The starting design is an antibody Fv seated against an OmpR/PhoB-type domain-containing protein from Faecalibacterium. All structures and binding outcomes here are computational predictions, not measurements.

Target: MQAKRLCAHGVQLELDCNRVWVDGREVNLTETEYKILRLLMQNPQRIFPVQTLYELVWNEPYYYVSNGTVMVHIRNLRTKIEEDPQSPRRICTVWGKGYHFANGGEDDHE

Starting design: VH: QVQLQETGGGLVQPGASMKLSCKASGFSLTGSEVYWVRQRPGQGLEWVAWISFSLGLKDYNDKVKGRATITRDTSSNTAYLQMSSLTSEDTAVYYCARLLDVLDYWGQGTTVTVSS VL: DIVLTQTPLTLPVSPGQRATISCRASQSLDGGPYSFLQWYQQKPGQPPKLLVYWVSNLESGVPARFSGSGSGTDFTLTIHPVEPEDFATYFCQQHDWESLTFGGGTKLEIK

This is the structural model for those sequences.
């Protein structure tokens, strides 16, 4: 039985375990980084506010001091899955609203 | 070589319109936002408008709402600010800046002077 | 909008001395999910340059003589020792989901 995978923008992610490929190369994510990426890729049109993302990934109540924690993990994730972490194309920020994975519909526009 | 470059400034008449451009080179704006921030002569910094490149979400400072339009062209890696009904209060240096987590990359600015 | 009030407006110092610049927010930045405080340096005819982000983190390439601290409504940028190239105007800045605001600036001048 083939494991279920999400595939988008050159990223392949197994839904049931921490295995991720970027442009065919396997990358090693921490469990937290994997859960963030999976959540975003499962919902590519959804912007996740920092509070929502924290609570879904850490399974803990959100405290405002946790903003830096989420942002650090997003930065670290970008170093592993973006071609250039300072020029993200896969994990996008909309300040004040949150993070989202690149929209598939955006790839169809000119 | 990471760069933001503003163009489109100059001397304009009161009541006229302007269109400023902000082109990024050496990096992609796709996953981040661009802010337009202006600085009036002898004064501090004031945000004008912002746009997210990924989704095209945008907003405007109340001082320019109704007469400003911010747009982006993802294929050319460029943001635009168009403003109409210009007054002397719009005379400023206009910067564009990239927001990913903070405003980290800034252009050199383009000066708009509104005078008769 | 959150108003940022900087003091002093002008700070005369001699090279080698310690400079301390204050920024006070009209409401606490600790309780906002998107509120963070930054410090920028601006020299005449130049754009602002990021020095400190998220209160106390130095941007890459910024000398260690710069440091930021604070919480709640009270934040501080410290320069020690002041070097000749540090004479400039300094702005604090915060942003939440609706707006982005700057302090009025502090001009660091040679004494």
């Amino acid at each position: 039985m083939q494991a279920k995978r999400l595939c988008a923008h050159g990223v392949q992610l197994e839904l049931d375990c921490n295995r991720v490929w970027v442009d065919g190369r396997e990358v090693n994510l921490t469990e937290t980084e994997y859960k963030i990426l999976r959540l975003l890729m499962q919902n590519p049109q959804r912007i996740f506010p920092v509070q929502t993302l924290y609570e879904l990934v850490w399974n803990e109540p959100y405290y405002y001091v946790s903003n830096g924690t989420v942002m650090v993990h997003i930065r670290n994730l970008r170093t592993k899955i973006e071609e250039d972490p300072q020029s993200p194309r896969r994990i996008c920020t909309v300040w004040g609203k949150g993070y989202h994975f690149a929209n598939g519909g955006e790839d169809d526009h000119e | 070589q990471v760069q933001l470059q503003e163009t489109g400034g100059g001397l304009v008449q009161p009541g006229a319109s302007m269109k400023l451009s902000c082109k990024a080179s050496g990096f992609s704006l796709t996953g981040s936002e661009v802010y337009w921030v202006r600085q009036r002569p002898g004064q501090g910094l004031e945000w004008v408008a912002w746009i997210s490149f990924s989704l095209g979400l945008k907003d405007y400072n109340d001082k320019v709402k109704g007469r400003a339009t911010i747009t982006r062209d993802t294929s050319s890696n460029t943001a635009y600010l168009q403003m109409s009904s210009l007054t002397s209060e719009d005379t400023a240096v206009y910067y564009c800046a990239r927001l990913l987590d903070v405003l980290d990359y800034w252009g050199q600015g383009t000066t708009v002077t509104v005078s008769s | 909008d959150i108003v940022l009030t900087q003091t002093p407006l002008t700070l005369p110092v001699s090279p080698g001395q310690r400079a301390t610049i204050s920024c006070r927010a009209s409401q606490s930045l600790d309780g906002g999910p998107y509120s963070f405080l930054q410090w920028y340096q601006q020299k005449p005819g130049q754009p602002p340059k990021l020095l400190v982000y998220w209160v106390s983190n130095l941007e890459s390439g910024v000398p260690a003589r710069f440091s930021g601290s604070g919480s709640g409504t009270d934040f501080t940028l410290t320069i020690h020792p002041v070097e000749p190239e540090d004479f400039a105007t300094y702005f604090c800045q915060q942003h939440d989901w609706e707006s982005l605001t700057f302090g009025g600036g502090t001009k660091l001048e040679i004494k």

Numbering is sequential along each chain, and binder residues are marked VH or VL. Both chains converge on target W95, which is surrounded by VH E33 and L99 and VL Y34, F36 and H95. VH G31 pairs with the backbone of target P88 and T93, CDR-H2 covers the strands bearing target V94 and H100, and VH D101 forms a salt bridge with target R75 on a helix. Each variant is built on the best design so far, the incumbent.

## Variant 1: CDR-H3 and L1

After VH D101E + VL Y34Q+F36Q, the modelled interface is plausibly less stable. The longer acid keeps the bridge to target R75. The glutamines, however, give up the aromatic packing against target V50, N67, W95 and G96, the likelier cause.

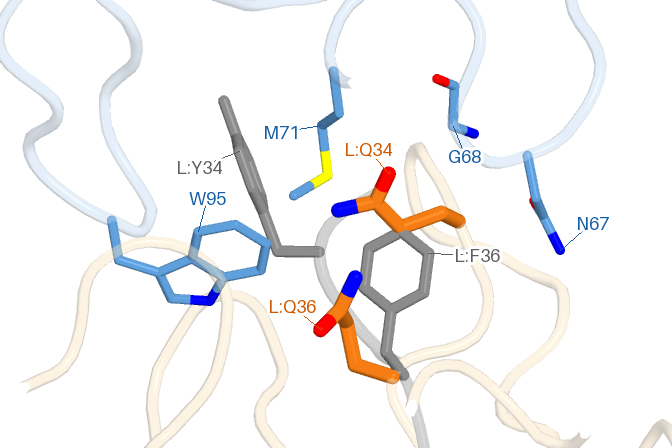
VL Y34Q+F36Q near target N67, M71 and W95, with the old binder overlaid on the new pose, old side chains gray, new ones orange and target residues blue. In every panel, a dashed line is a polar contact in that particular model; the description keeps to bonds found in a majority of the models.

## Variant 2: CDR-H2 and L3

VH S54V + VL W97G signals a possible loss of predicted affinity. Valine lacks the hydroxyl that hydrogen-bonds to target H100, and glycine removes the ring resting on target G96. Extra packing against target V94 apparently cannot compensate.

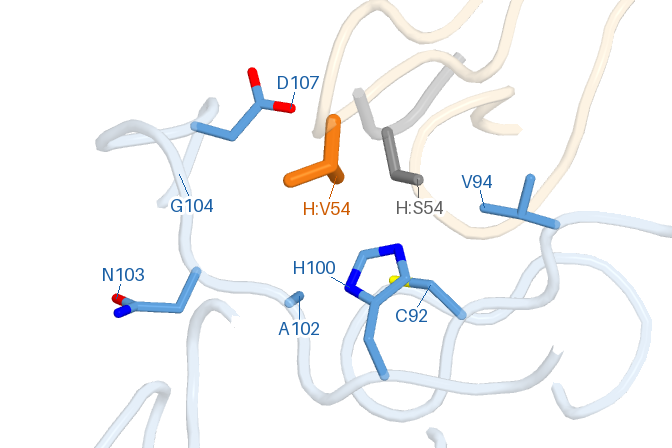
VH S54V beside target C92, V94 and H100.

## Variant 3: CDR-H2, H3 and L1

Relative to the incumbent, VH S54V+L100E + VL Y34L makes the predicted interaction far weaker. No reliable pose emerges, so explanations are tentative: two hydrogen-bonding side chains disappear, and a charge replaces the leucine against target P88.

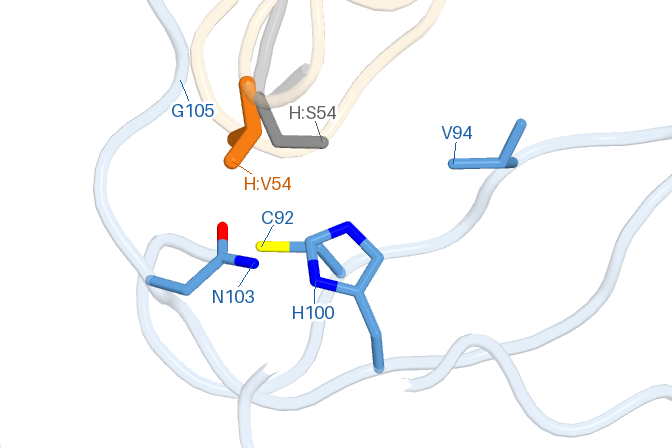
VH S54V with target C92, H100 and N103.

## Variant 4: CDR-L1 and L3

VL G31R+H95W+D96Y ranks below the incumbent for predicted binding. The new tryptophan lies against target W95 without the histidine's hydrogen bond, and VL W97 loses its packing on target G96, perhaps through crowding. The arginine only grazes target N67, and the tyrosine finds no lasting partner.

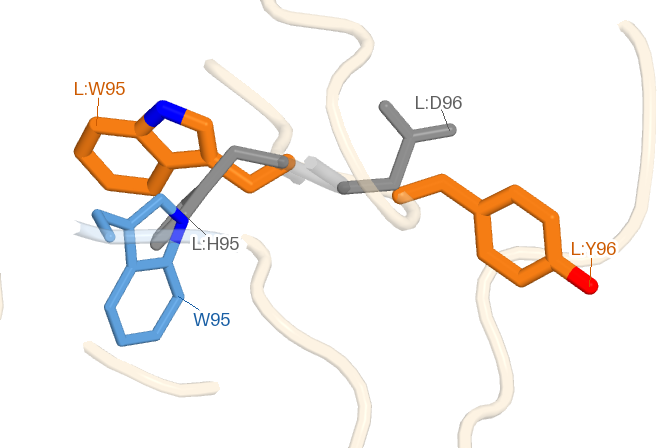
VL H95W+D96Y around target W95.

## Variant 5: CDR-H3 and L1

With VH R98H+L99E + VL P33S, the computed interface is plausibly less stable. Histidine loses the arginine's hydrogen bond to the target Q86 backbone, and serine makes no steady contact. Glutamate sets a charge against target W95, probably a poor exchange for leucine, although VH D101 gains a bridge to target R78.

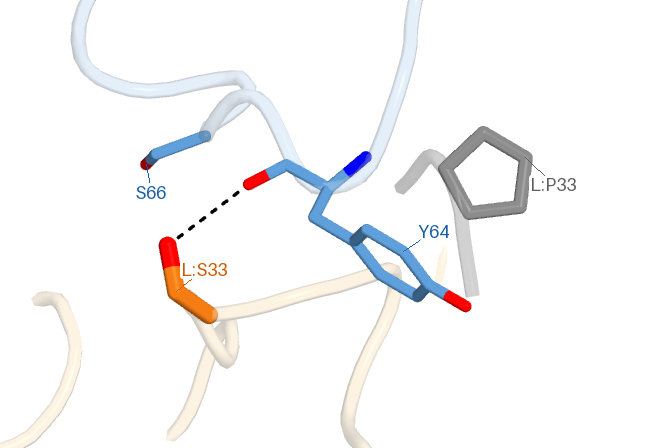
VL P33S near target Y64 and S66, with the old binder overlaid on the new pose.

## Variant 6: CDR-H2 and H3

VH L57R+D101E points to a possible drop in predicted affinity. Arginine contacts target I47 and V94 instead of K97, while glutamate preserves the bridge to target R75. VL F36 slips off target W95, but the contacts identify no clear cause.

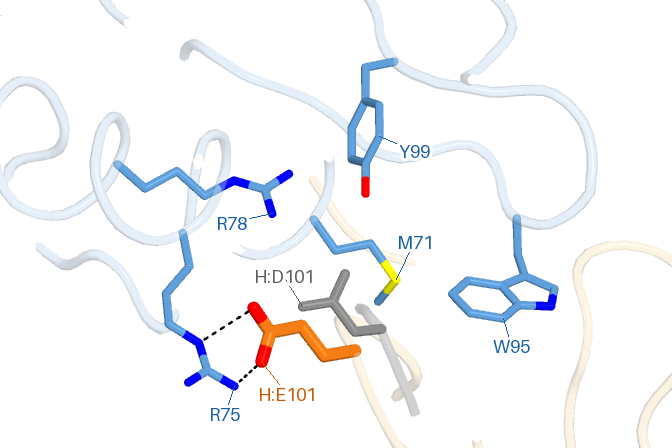
VH D101E among target M71, R75 and R78.

## Variant 7: Two VH leucines

VH L57T+L99F is predicted to make the interaction much weaker. The leucines lie against target K97 and W95 respectively. Phenylalanine might crowd its site, but without a dependable pose this is conjecture. The starting design remains the incumbent.

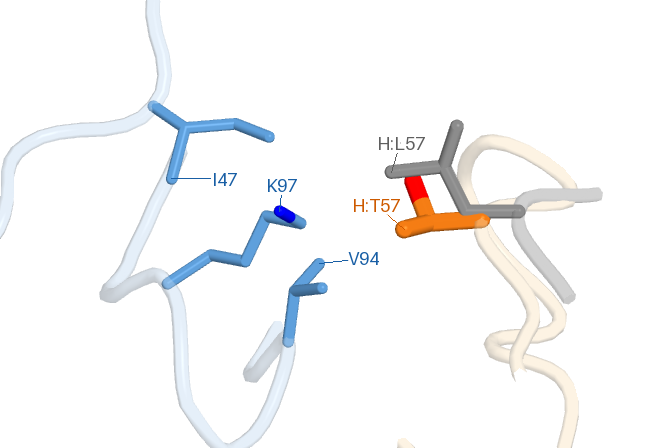
VH L57T near target I47, V94 and K97.

## Variant 8: CDR-H1, L1 and L3

VH E33D + VL P33F+W97D ranks higher for predicted binding and becomes the incumbent. Where proline only brushes target Y62, phenylalanine packs against both Y62 and Q51. The shorter VH acid keeps its hydrogen bond to the target W95 backbone, and VL D97 still meets target G96. The added aromatic surface is a plausible contributor, though no substitution is tested alone.

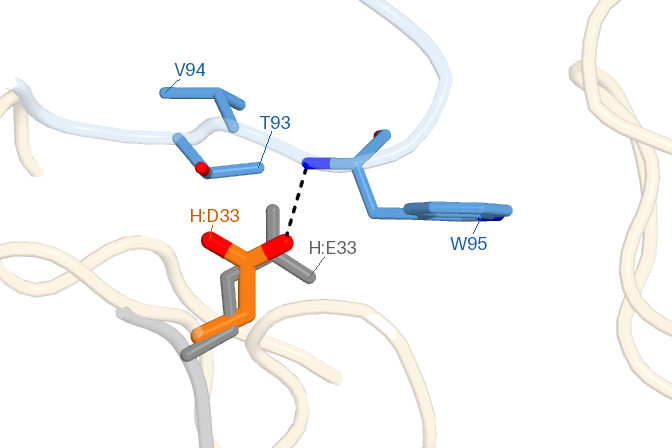
VH E33D beside target T93, V94 and W95.

## Variant 9: CDR-H2, H3 and L1

After VH S54Y+L100I + VL F33L, the modelled interface is plausibly less stable. Tyrosine trades the hydrogen bond to target H100 for one to the N103 backbone, and isoleucine stays on target P88 while adding a backbone bond to T93. Leucine abandons target Q51 and Y62, which may outweigh these additions.

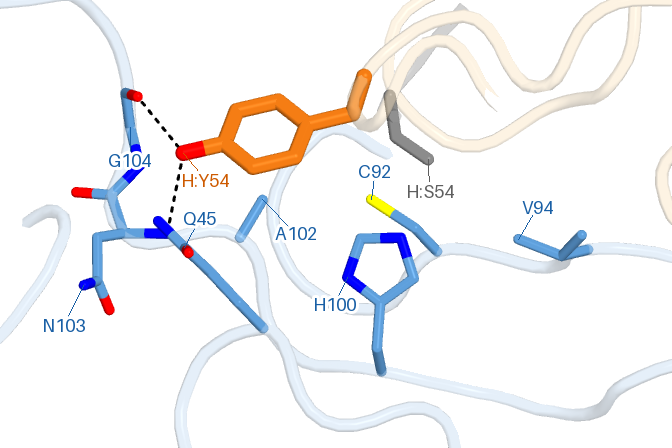
VH S54Y near target H100, A102 and N103.

## Variant 10: CDR-H2, L1 and L3

VH S54T + VL Y34K+D96E signals a possible large loss of predicted affinity. Lysine forfeits the ring's packing on target V50, W95 and G96, and glutamate finds no steady partner. Threonine, despite its hydroxyl, misses the bond to target H100. VH G31 also loses its pairing with target P88, suggesting wider disruption.

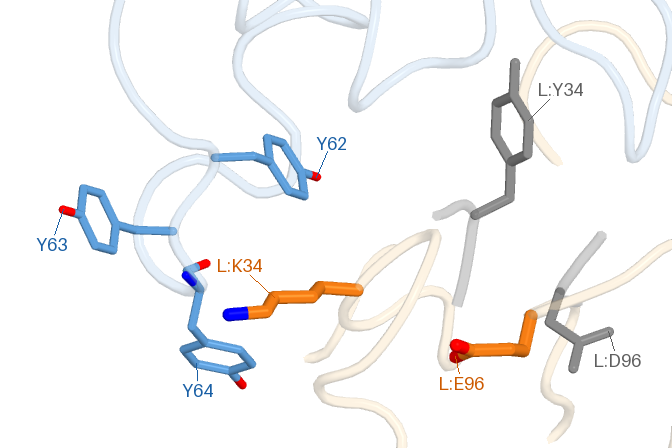
VL Y34K+D96E with target Y62, Y63 and Y64, the old binder overlaid on the new pose.

## Variant 11: Two aspartates

Relative to the incumbent, VH D33W + VL D97T makes the expected interaction far weaker. The pose is too uncertain to interpret. Conceivably, the bulky indole cannot fit where a small acid bonds to the target W95 backbone, though the change beside target G96 may also matter.

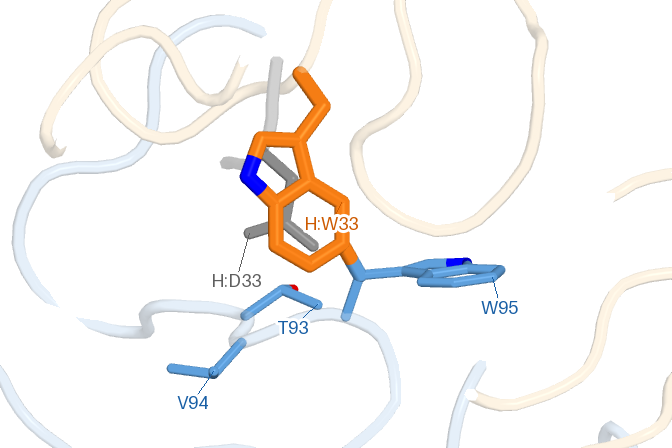
VH D33W with target T93, V94 and W95.

## Variant 12: CDR-H1 and L1

VH T30Y + VL G32N ranks above the incumbent for predicted binding and replaces it. Tyrosine keeps the contact with target R89, and its longer reach adds C92. VL N32 turns a glancing contact with target N67 into a backbone hydrogen bond, while VH S28 switches its bond from target S87 to R89. Either loop could contribute.

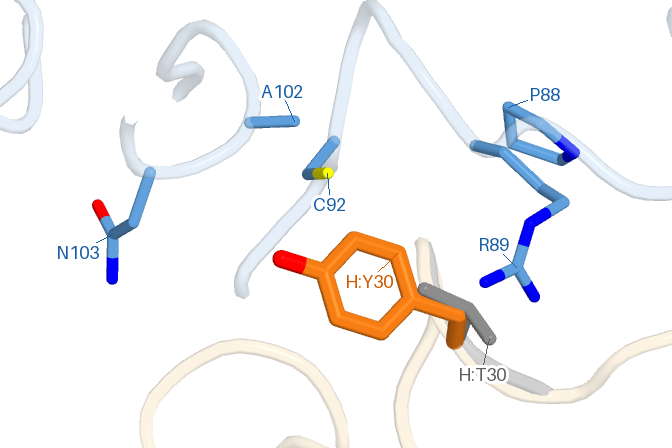
VH T30Y near target P88, R89 and C92.

## Variant 13: CDR-H3

With VH R98L+L99F+D101Y, the computed interface is plausibly much less stable. Phenylalanine packs against target T93 and W95, and tyrosine against target M71, R75 and R78. Yet the salt bridge to target R75 and hydrogen bond to Q86 vanish, and VL Y34 leaves target W95. Added aromatic surface seems unable to replace these interactions.

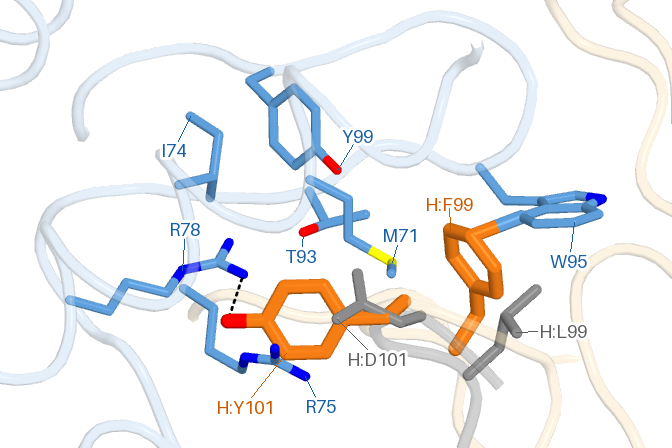
VH L99F+D101Y among target R75, R78, T93 and W95.

## Variant 14: CDR-H1, L1 and L3

VH F27L + VL S35G+H95G points to a possible gain in predicted affinity and becomes the incumbent. Leucine settles against target Q86, which gains another hydrogen bond from VH R98, and VH S28 recovers its bond to target S87. The glycines only skim the target, and the histidine's packing on target W95 is lost. Smaller residues may let neighbouring loops seat better.

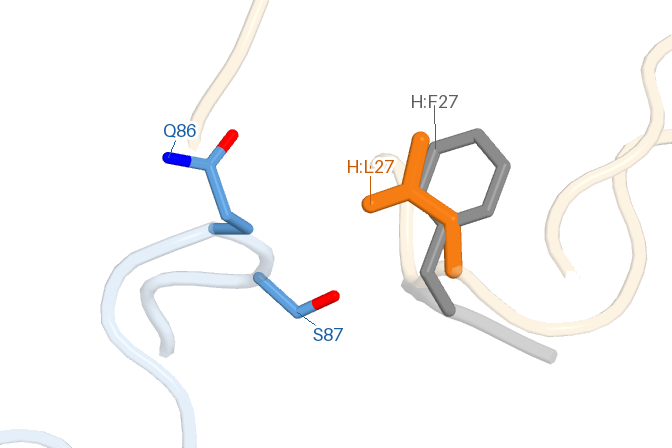
VH F27L beside target Q86 and S87.

## Variant 15: CDR-H1 and H2

VH Y35L+S52F ranks far below the incumbent for predicted binding. Leucine loses a faint contact with target W95, while phenylalanine spreads across target C92, V94 and H100. The ring appears to displace its neighbours: VH Y30 and S54 leave target C92, and VH L27 leaves target Q86.

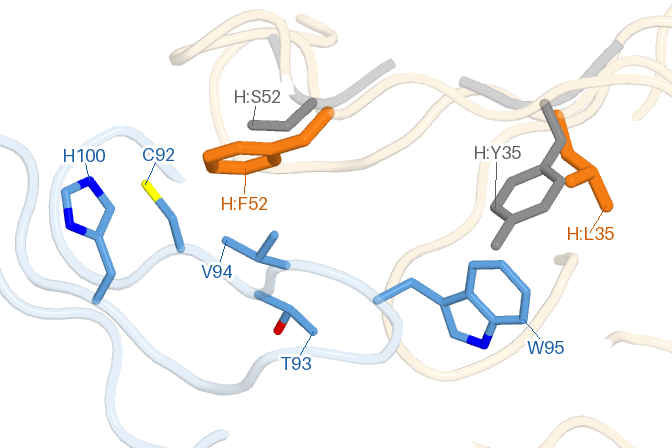
VH Y35L+S52F near target C92, V94, W95 and H100.

## The resulting design

Variant 14 is the overall best, with predicted binding far above the start and a confidently modelled interface. It carries VH F27L+T30Y+E33D and VL G32N+P33F+S35G+H95G+W97D.

Final design: VH: QVQLQETGGGLVQPGASMKLSCKASGLSLYGSDVYWVRQRPGQGLEWVAWISFSLGLKDYNDKVKGRATITRDTSSNTAYLQMSSLTSEDTAVYYCARLLDVLDYWGQGTTVTVSS VL: DIVLTQTPLTLPVSPGQRATISCRASQSLDGNFYGFLQWYQQKPGQPPKLLVYWVSNLESGVPARFSGSGSGTDFTLTIHPVEPEDFATYFCQQGDDESLTFGGGTKLEIK

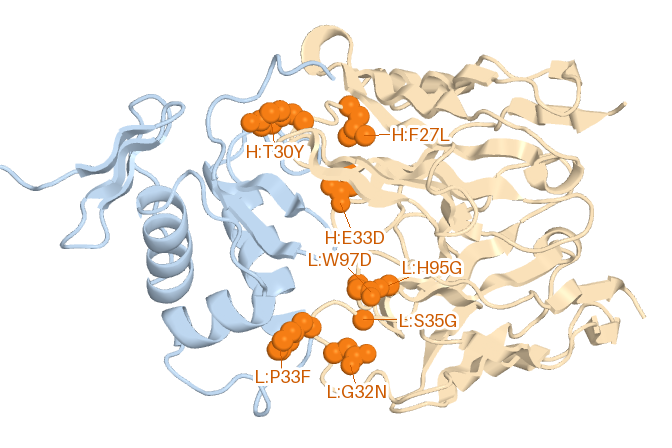
The final complex, with the target pale blue, the binder pale orange and side chains that differ from the start as orange spheres.

Because substitutions always come in groups, individual preferences are inferences. The predictions favor enclosing target W95 with an aromatic ring at VL 34, leucine at VH 99 and an acid at VH 33 that bonds to its backbone. They also favor well-fitted polar partners: VH D101 for target R75, VH R98 for target Q86 and VH S54 for target H100, with VH G31 pairing along the target backbone.

Around this core, rings appear useful at VH 30, against target R89 and C92, and at VL 33, against target Q51 and Y62. VL F36 and W54 cover the target surface from N67 to R75, whereas VL 95 and 97 can do without rings. The predictions discourage bulk at VH 33, 52 and 54, charge or a larger ring at VH 99, flexible polar replacements for VL Y34, and new packing bought at the cost of established polar bonds.